Designing a minibinder against a Bacillaceae sterol-binding domain-containing protein

The target is a sterol-binding domain-containing protein from Bacillaceae.

Target sequence: MTSAIENYTIQEISKKTATLMNEQPGPIKELGITYQFTIIDEDYAFQMHFDHGVVTVHEELSYEPACTLFLSGKSFKKLLIGQLNGTAAYMMGKLKVNGSLVHAIKMEGLLRQYELGRYFEK

Starting binder sequence: SKKLLEEIDEIFKYLRNRFREFMDEKEEDDDDDDDEIKELFRKYIRMMEKLKEEMQEYLDKNQ

Backbone model:
């Protein structure tokens, strides 16, 4: 069962992810942090701002992120549905991190916990 | 605190497990020479060193 996430734009994915996390906020209840995702092979970047059980998406990049992840759109989609080995990607140069490496690792773990792939339909 | 130390342990354990998974997959795909394997371990060690430095800062700030 392969996710249909490839049929979505990054913008659609970011908004849907925030909606899904806000509907099931348990795993994000303790987060008070801003992540940035910069999609290096597309002209697109966005921030996910977490505030104790609520996440919002910001395309104007107005927050100072604790952690910025640089990766391709393909890698971002794999990361989002928990199918990218973030450690391997980092070691091989497919994922670059600016800021907190601790929080980058926690984000991978969070996304693996959510198992978001099942929410992307053809 | 005890909770912070537990978080540190879990993060290192998680990283080690991700690295082990990658190395297991690489061995299944093809035979690699010793130099490539050594370079991957060196990259892993460098990643662990960066993580250790960041975690020490957390510990220093939360005394």

All structures here are computed models, and every binding outcome is predicted from them rather than measured.

Round 1. Should the starting binder adopt F22A+E54D, it is predicted to hold the target more weakly. Binder F22, in helix 1, rests against target A88, M91 and M92, a hydrophobic patch that alanine hardly reaches. Binder E54, in helix 2, hydrogen-bonds to target S100 and the backbone of L101 and V102. Of those bonds, the shorter aspartate keeps only the one to L101. Lost reach at either position could explain the result, and the starting design remains the best design so far.

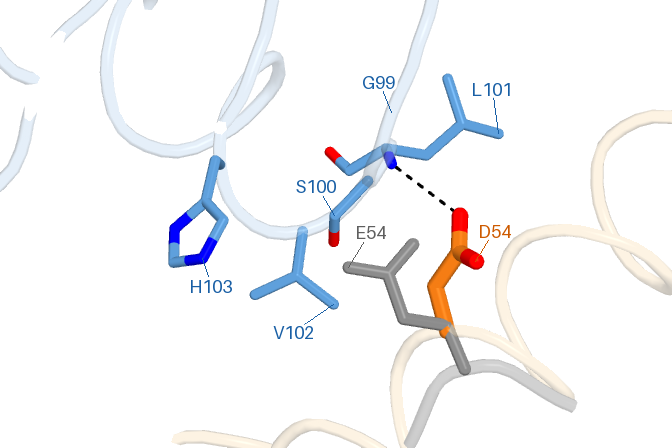
E54D beside target S100, L101 and V102, with the old side chain gray, the new one orange and target residues blue. Each close-up shows one of several predicted models, with close polar atoms joined by dashes; only those that persist from model to model count as bonds in the text.

Round 2. Computationally, the binder carrying R18Q+D34E binds comparably to the best design so far. Binder R18, in helix 1, contacts target N85 but brings its positive charge close to target R112. Neutral glutamine keeps the N85 contacts, removes the like-charge pairing and hydrogen-bonds to target T87 and E108. Binder position 34 has no steady contact with the target in either form. The added bonds look attractive but bring no clear predicted gain, so neither change is kept.

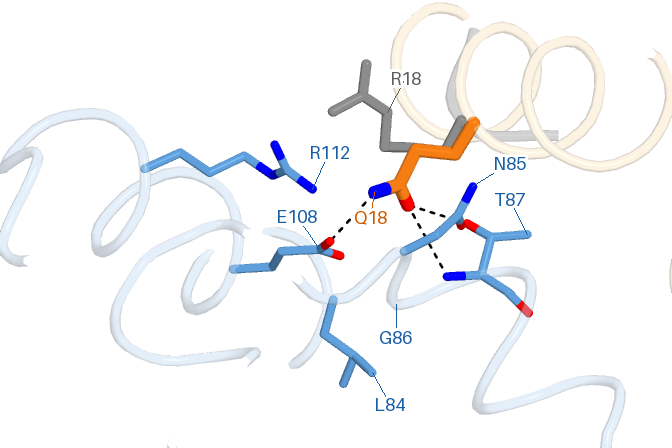
R18Q with target N85, T87, E108 and R112.

Round 3. Predicted binding with Y14F+L51I improves. Binder Y14, in helix 1, lies against target I105, E108 and G109 and hydrogen-bonds to E108. Phenylalanine gives up that bond, keeps the packing and also meets target R112. In helix 2, isoleucine at binder position 51 still touches target I105 but trades V102 for L101. Nearby, binder I11 gains contact with target V102 and K106. A better hydrophobic fit around this target helix is a plausible cause, though neither change can be credited alone. Both are carried forward.

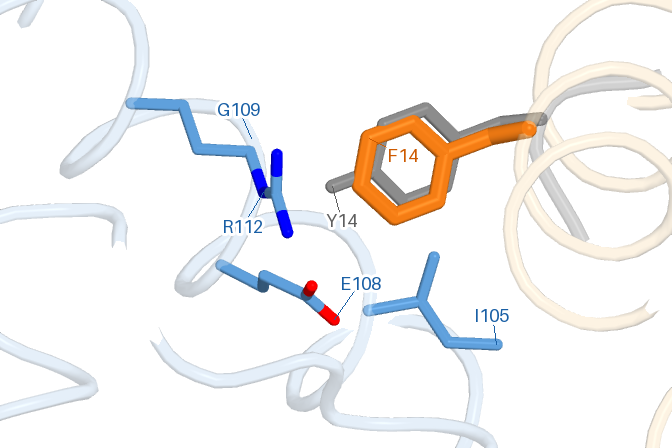
Y14F with target I105, E108, G109 and R112.

Round 4. Should E7W+E54M be adopted, the target is expected to be held far more weakly. In the best design so far, binder E7 in helix 1 forms a salt bridge with target K106, while binder E54 hydrogen-bonds along target S100 to V102. Tryptophan has no charge, and methionine is a poor hydrogen-bond acceptor. The variant cannot be placed reliably on the target, so blaming the loss of these polar links is an inference. Both glutamates stay.

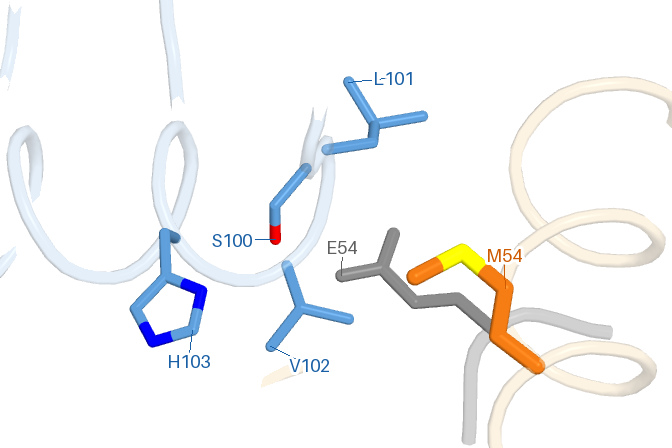
E54M, overlaid on the earlier design's pose, near target S100, L101 and V102.

Round 5. In the computation, the binder carrying R18W+M55W compares very unfavorably with the best design so far. Binder R18 lies against target N85, and binder M55, in helix 2, against target V102. Both flexible side chains give way to large, rigid rings that may be hard to accommodate. No dependable arrangement of the complex emerges to show whether either ring crowds the target, and the changes are dropped.

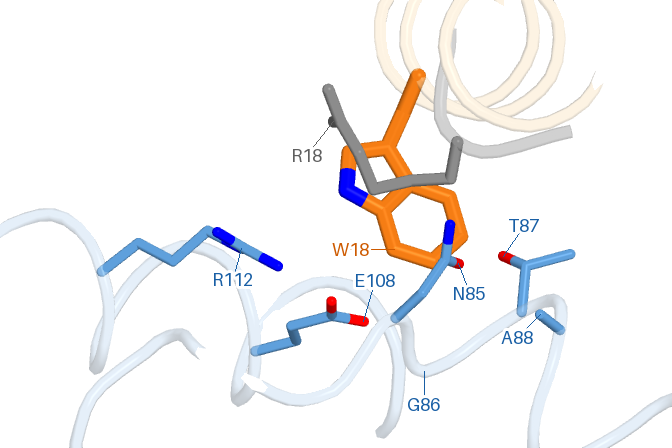
R18W with target N85, T87, E108 and R112.

Round 6. Modelled binding with E21L+E54Y worsens sharply. Binder E21, in helix 1, only grazes target N85, whereas binder E54 accepts hydrogen bonds where a target loop runs into a helix. A carboxylate suits the exposed backbone at such a site, and a bulky, neutral tyrosine is unlikely to match it. That makes E54Y the likelier cause, although the new contacts are uncertain and E21L may contribute. Neither is kept.

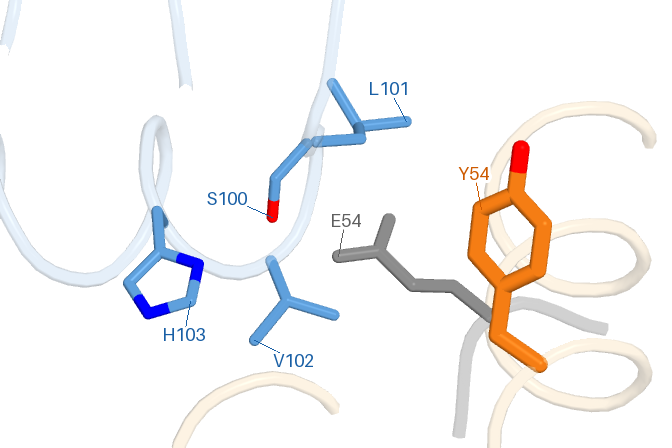
E54Y, overlaid on the earlier design's pose, near target S100, L101 and V102.

Round 7. Should the binder take on F22H+I51Y, its predicted hold on the target is much weaker. Histidine puts a smaller, more polar ring where binder F22 covers target A88, M91 and M92. Tyrosine adds bulk and a hydroxyl where binder I51 fits against target L101 and I105. Either could disturb a hydrophobic contact, but the model gives no trustworthy placement from which to judge. The pair is discarded.

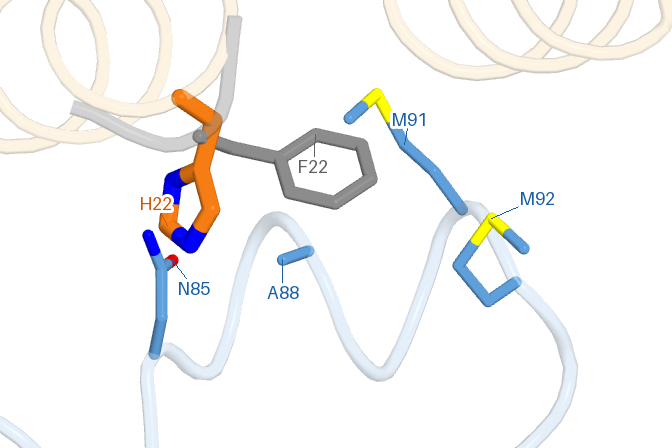
F22H, superimposed on the earlier design's pose, near target A88, M91 and M92.

Round 8. Computationally, the binder carrying R18Q+I51L binds far less favorably than the best design so far. It exchanges the arginine beside target N85 for glutamine and restores the original leucine near target I105, and it finds no convincing position on the target. Yet binder Q18 and L51 coexist without penalty in round 2, where the binder also has Y14 and E34. The known contacts do not explain so large a drop, which suggests that the surrounding sequence matters. Binder R18 and I51 remain.

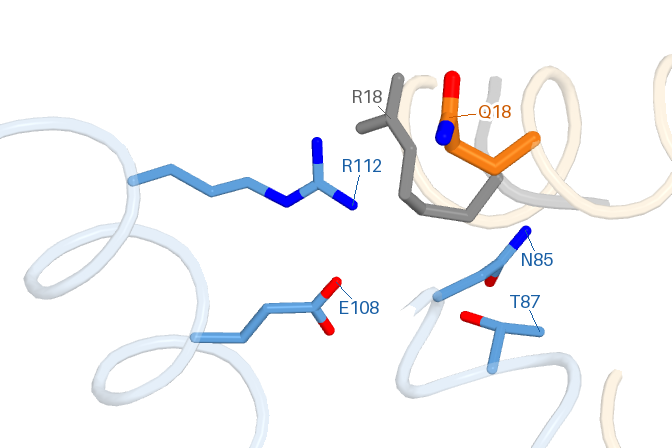
R18Q, superimposed on the earlier design's pose, near target N85, T87, E108 and R112.

Round 9. Predicted binding with E7Q+E21D worsens greatly. Glutamine is about the size of binder E7 but lacks the charge for a salt bridge with target K106. Aspartate shortens binder E21, which makes only glancing contact with target N85. The new contacts cannot be read reliably. Together with round 4, this hints that the charge at binder position 7 matters, although neither round changes it alone. Both changes are set aside.

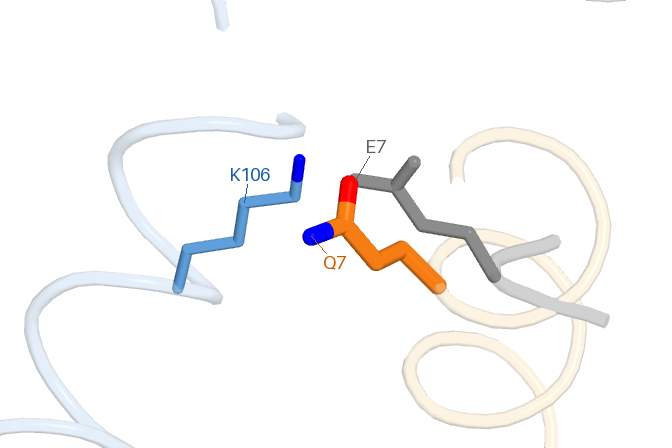
E7Q, overlaid on the earlier design's pose, near target K106.

Round 10. Should Y44F+M47V be adopted, the target is predicted to be held about as tightly as before. Both positions lie in helix 2. Binder Y44 only brushes target M91, while phenylalanine settles against both T87 and M91. Binder M47 spans target T87, Y90 and L101, while the shorter valine reaches only Y90. Binder K50 and I51 pick up contacts with target L101 and V102, respectively. Gains and losses may cancel, and the best design so far is unchanged.

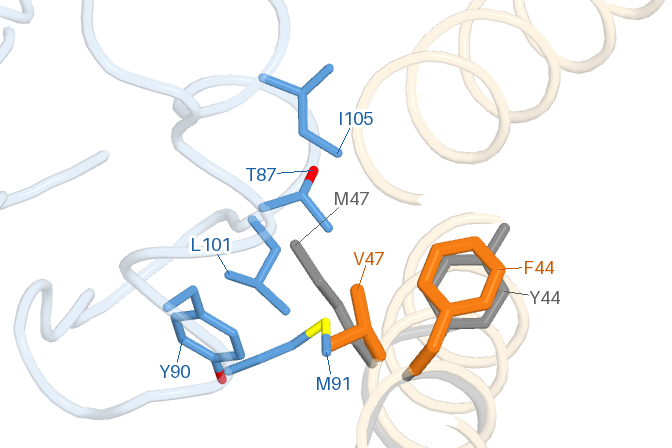
Y44F+M47V with target T87, Y90, M91 and L101.

Round 11. In the model, the binder carrying K43E+K50R binds on a par with the best design so far. In helix 2, glutamate at position 43 still touches target M91 but loses the lysine's hydrogen bond to its backbone. Arginine at binder position 50 keeps the bond to target Y90, adds bonds to the backbone of V97 and G99, and leans on L101. As in round 2, extra hydrogen bonds bring no clear net benefit, and the changes are not retained.

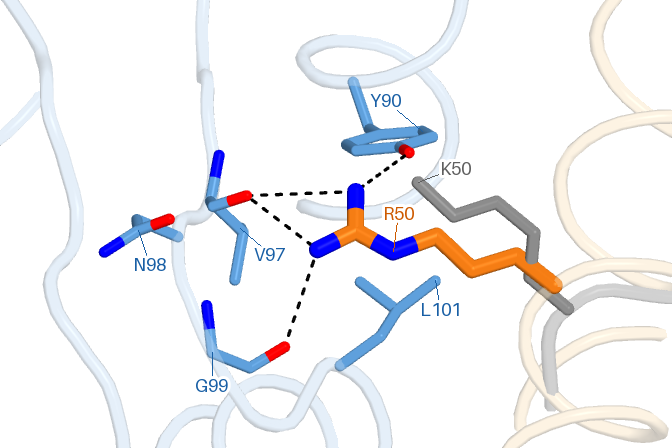
K50R with target Y90, V97, G99 and L101.

Round 12. Computed binding with L15Y+M55Y worsens severely. Binder L15, in helix 1, sits against target T87, and binder M55 against target V102. Tyrosine brings to each site a larger side chain and a hydroxyl that needs a partner if buried. Crowding or an unsatisfied polar group could be responsible, but there is no reliable complex to inspect. Neither tyrosine is kept.

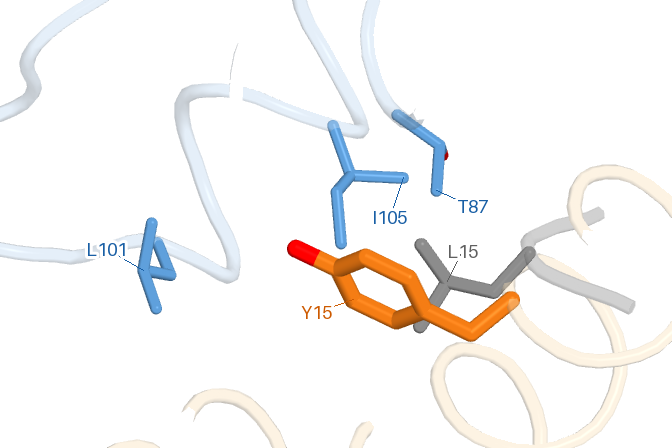
L15Y with target T87, L101 and I105.

Round 13. Should L15A+M55F be adopted, the target is expected to be held more tightly. Alanine at binder position 15 gives up most of the leucine's contact with target T87, and phenylalanine takes over the methionine's contact with target V102. Binder L40 now meets target M91 and binder M47 reaches target I105, although binder K43 loses its hydrogen bond to the M91 backbone. The small residue may let the helices settle while the nonpolar ring covers V102, but their separate effects are unknown. Both changes join the best design so far.

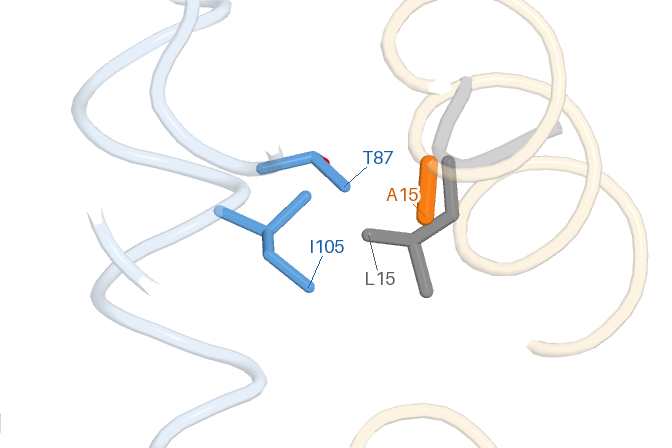
L15A with target T87 and I105.

Round 14. Computationally, the binder carrying R18N+M47V fares much worse than the best design so far. Asparagine is far shorter than the binder arginine that lies along target N85. Valine shortens binder M47, which now touches target T87, Y90, L101 and I105. The variant's contacts are unresolved. Since M47V is tolerated in round 10, suspicion leans toward R18N, but that round includes Y44F and a different background. Neither change is carried forward.

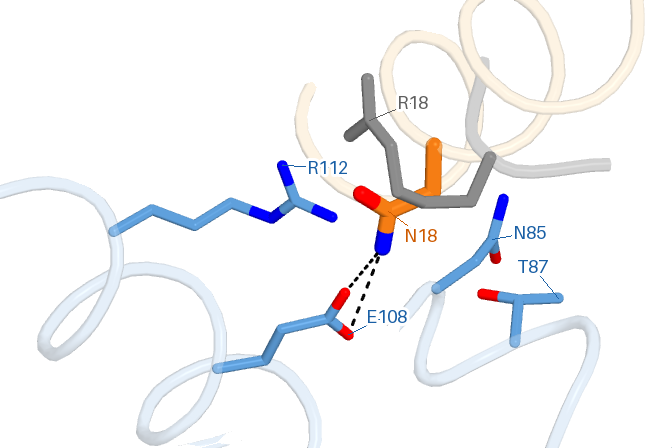
R18N with target N85, T87, E108 and R112.

Round 15. Predicted binding with Y44F+M47V, now alongside binder A15 and F55, holds. Binder F44 keeps the tyrosine's contact with target M91 and adds T87. Binder V47 retains only target Y90, and binder I51 loses touch with target L101. Phenylalanine may compensate for valine by taking over T87, so the drop in round 14 could reflect R18N, an uncompensated M47V or both. The best design so far stays as it is.

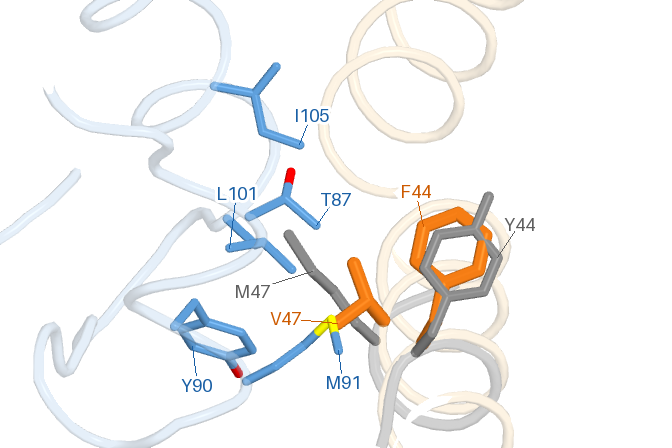
Y44F+M47V with target T87, Y90, M91, L101 and I105.

Round 16. Should F19L+F22L be adopted, the modelled grip on the target is far weaker. In helix 1, binder F19 presses on target M91, and binder F22 covers target A88, M91 and M92. Leucine is still hydrophobic but lacks the broad aromatic face that pairs well with methionine. With no credible placement for the variant, we can only infer that ring size or shape matters at one or both positions. The phenylalanines stay.

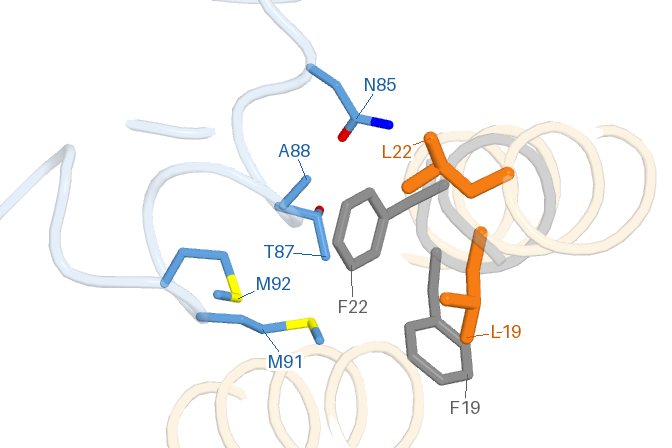
F19L+F22L, overlaid on the earlier design's pose, near target A88, M91 and M92.

The best design overall carries Y14F+L15A+L51I+M55F, from rounds 3 and 13. It is predicted to bind better than the starting design, and its interface is modelled with confidence.

Final binder sequence: SKKLLEEIDEIFKFARNRFREFMDEKEEDDDDDDDEIKELFRKYIRMMEKIKEEFQEYLDKNQ

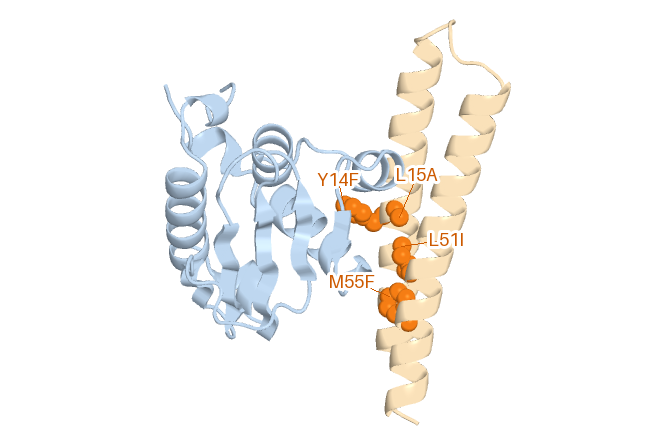
The whole final complex, with the target pale blue, the binder pale orange and the side chains that differ from the start as orange spheres.

The predictions favor a binder that covers two hydrophobic areas of this target. Around target M91, they favor aromatic rings at binder positions 19 and 22, supported by L40, K43 and Y44. Around target L101, V102 and I105, they favor the binder's nonpolar I11, F14, I51 and F55, with a small alanine at position 15 accompanying F55. Binder M47 bridges the two areas, and valine is tolerated there when paired with F44.

Among polar residues, the predictions favor keeping binder E7 opposite target K106, a full-length glutamate at position 54 for target S100 and the adjoining backbone, and binder R18 beside target N85. They disfavor variants that replace either glutamate, give up the rings at 19 and 22, put tyrosine at 15, 51 or 55, or put tryptophan at 18 and 55. Because all changes come in pairs, each preference for a single position remains an inference.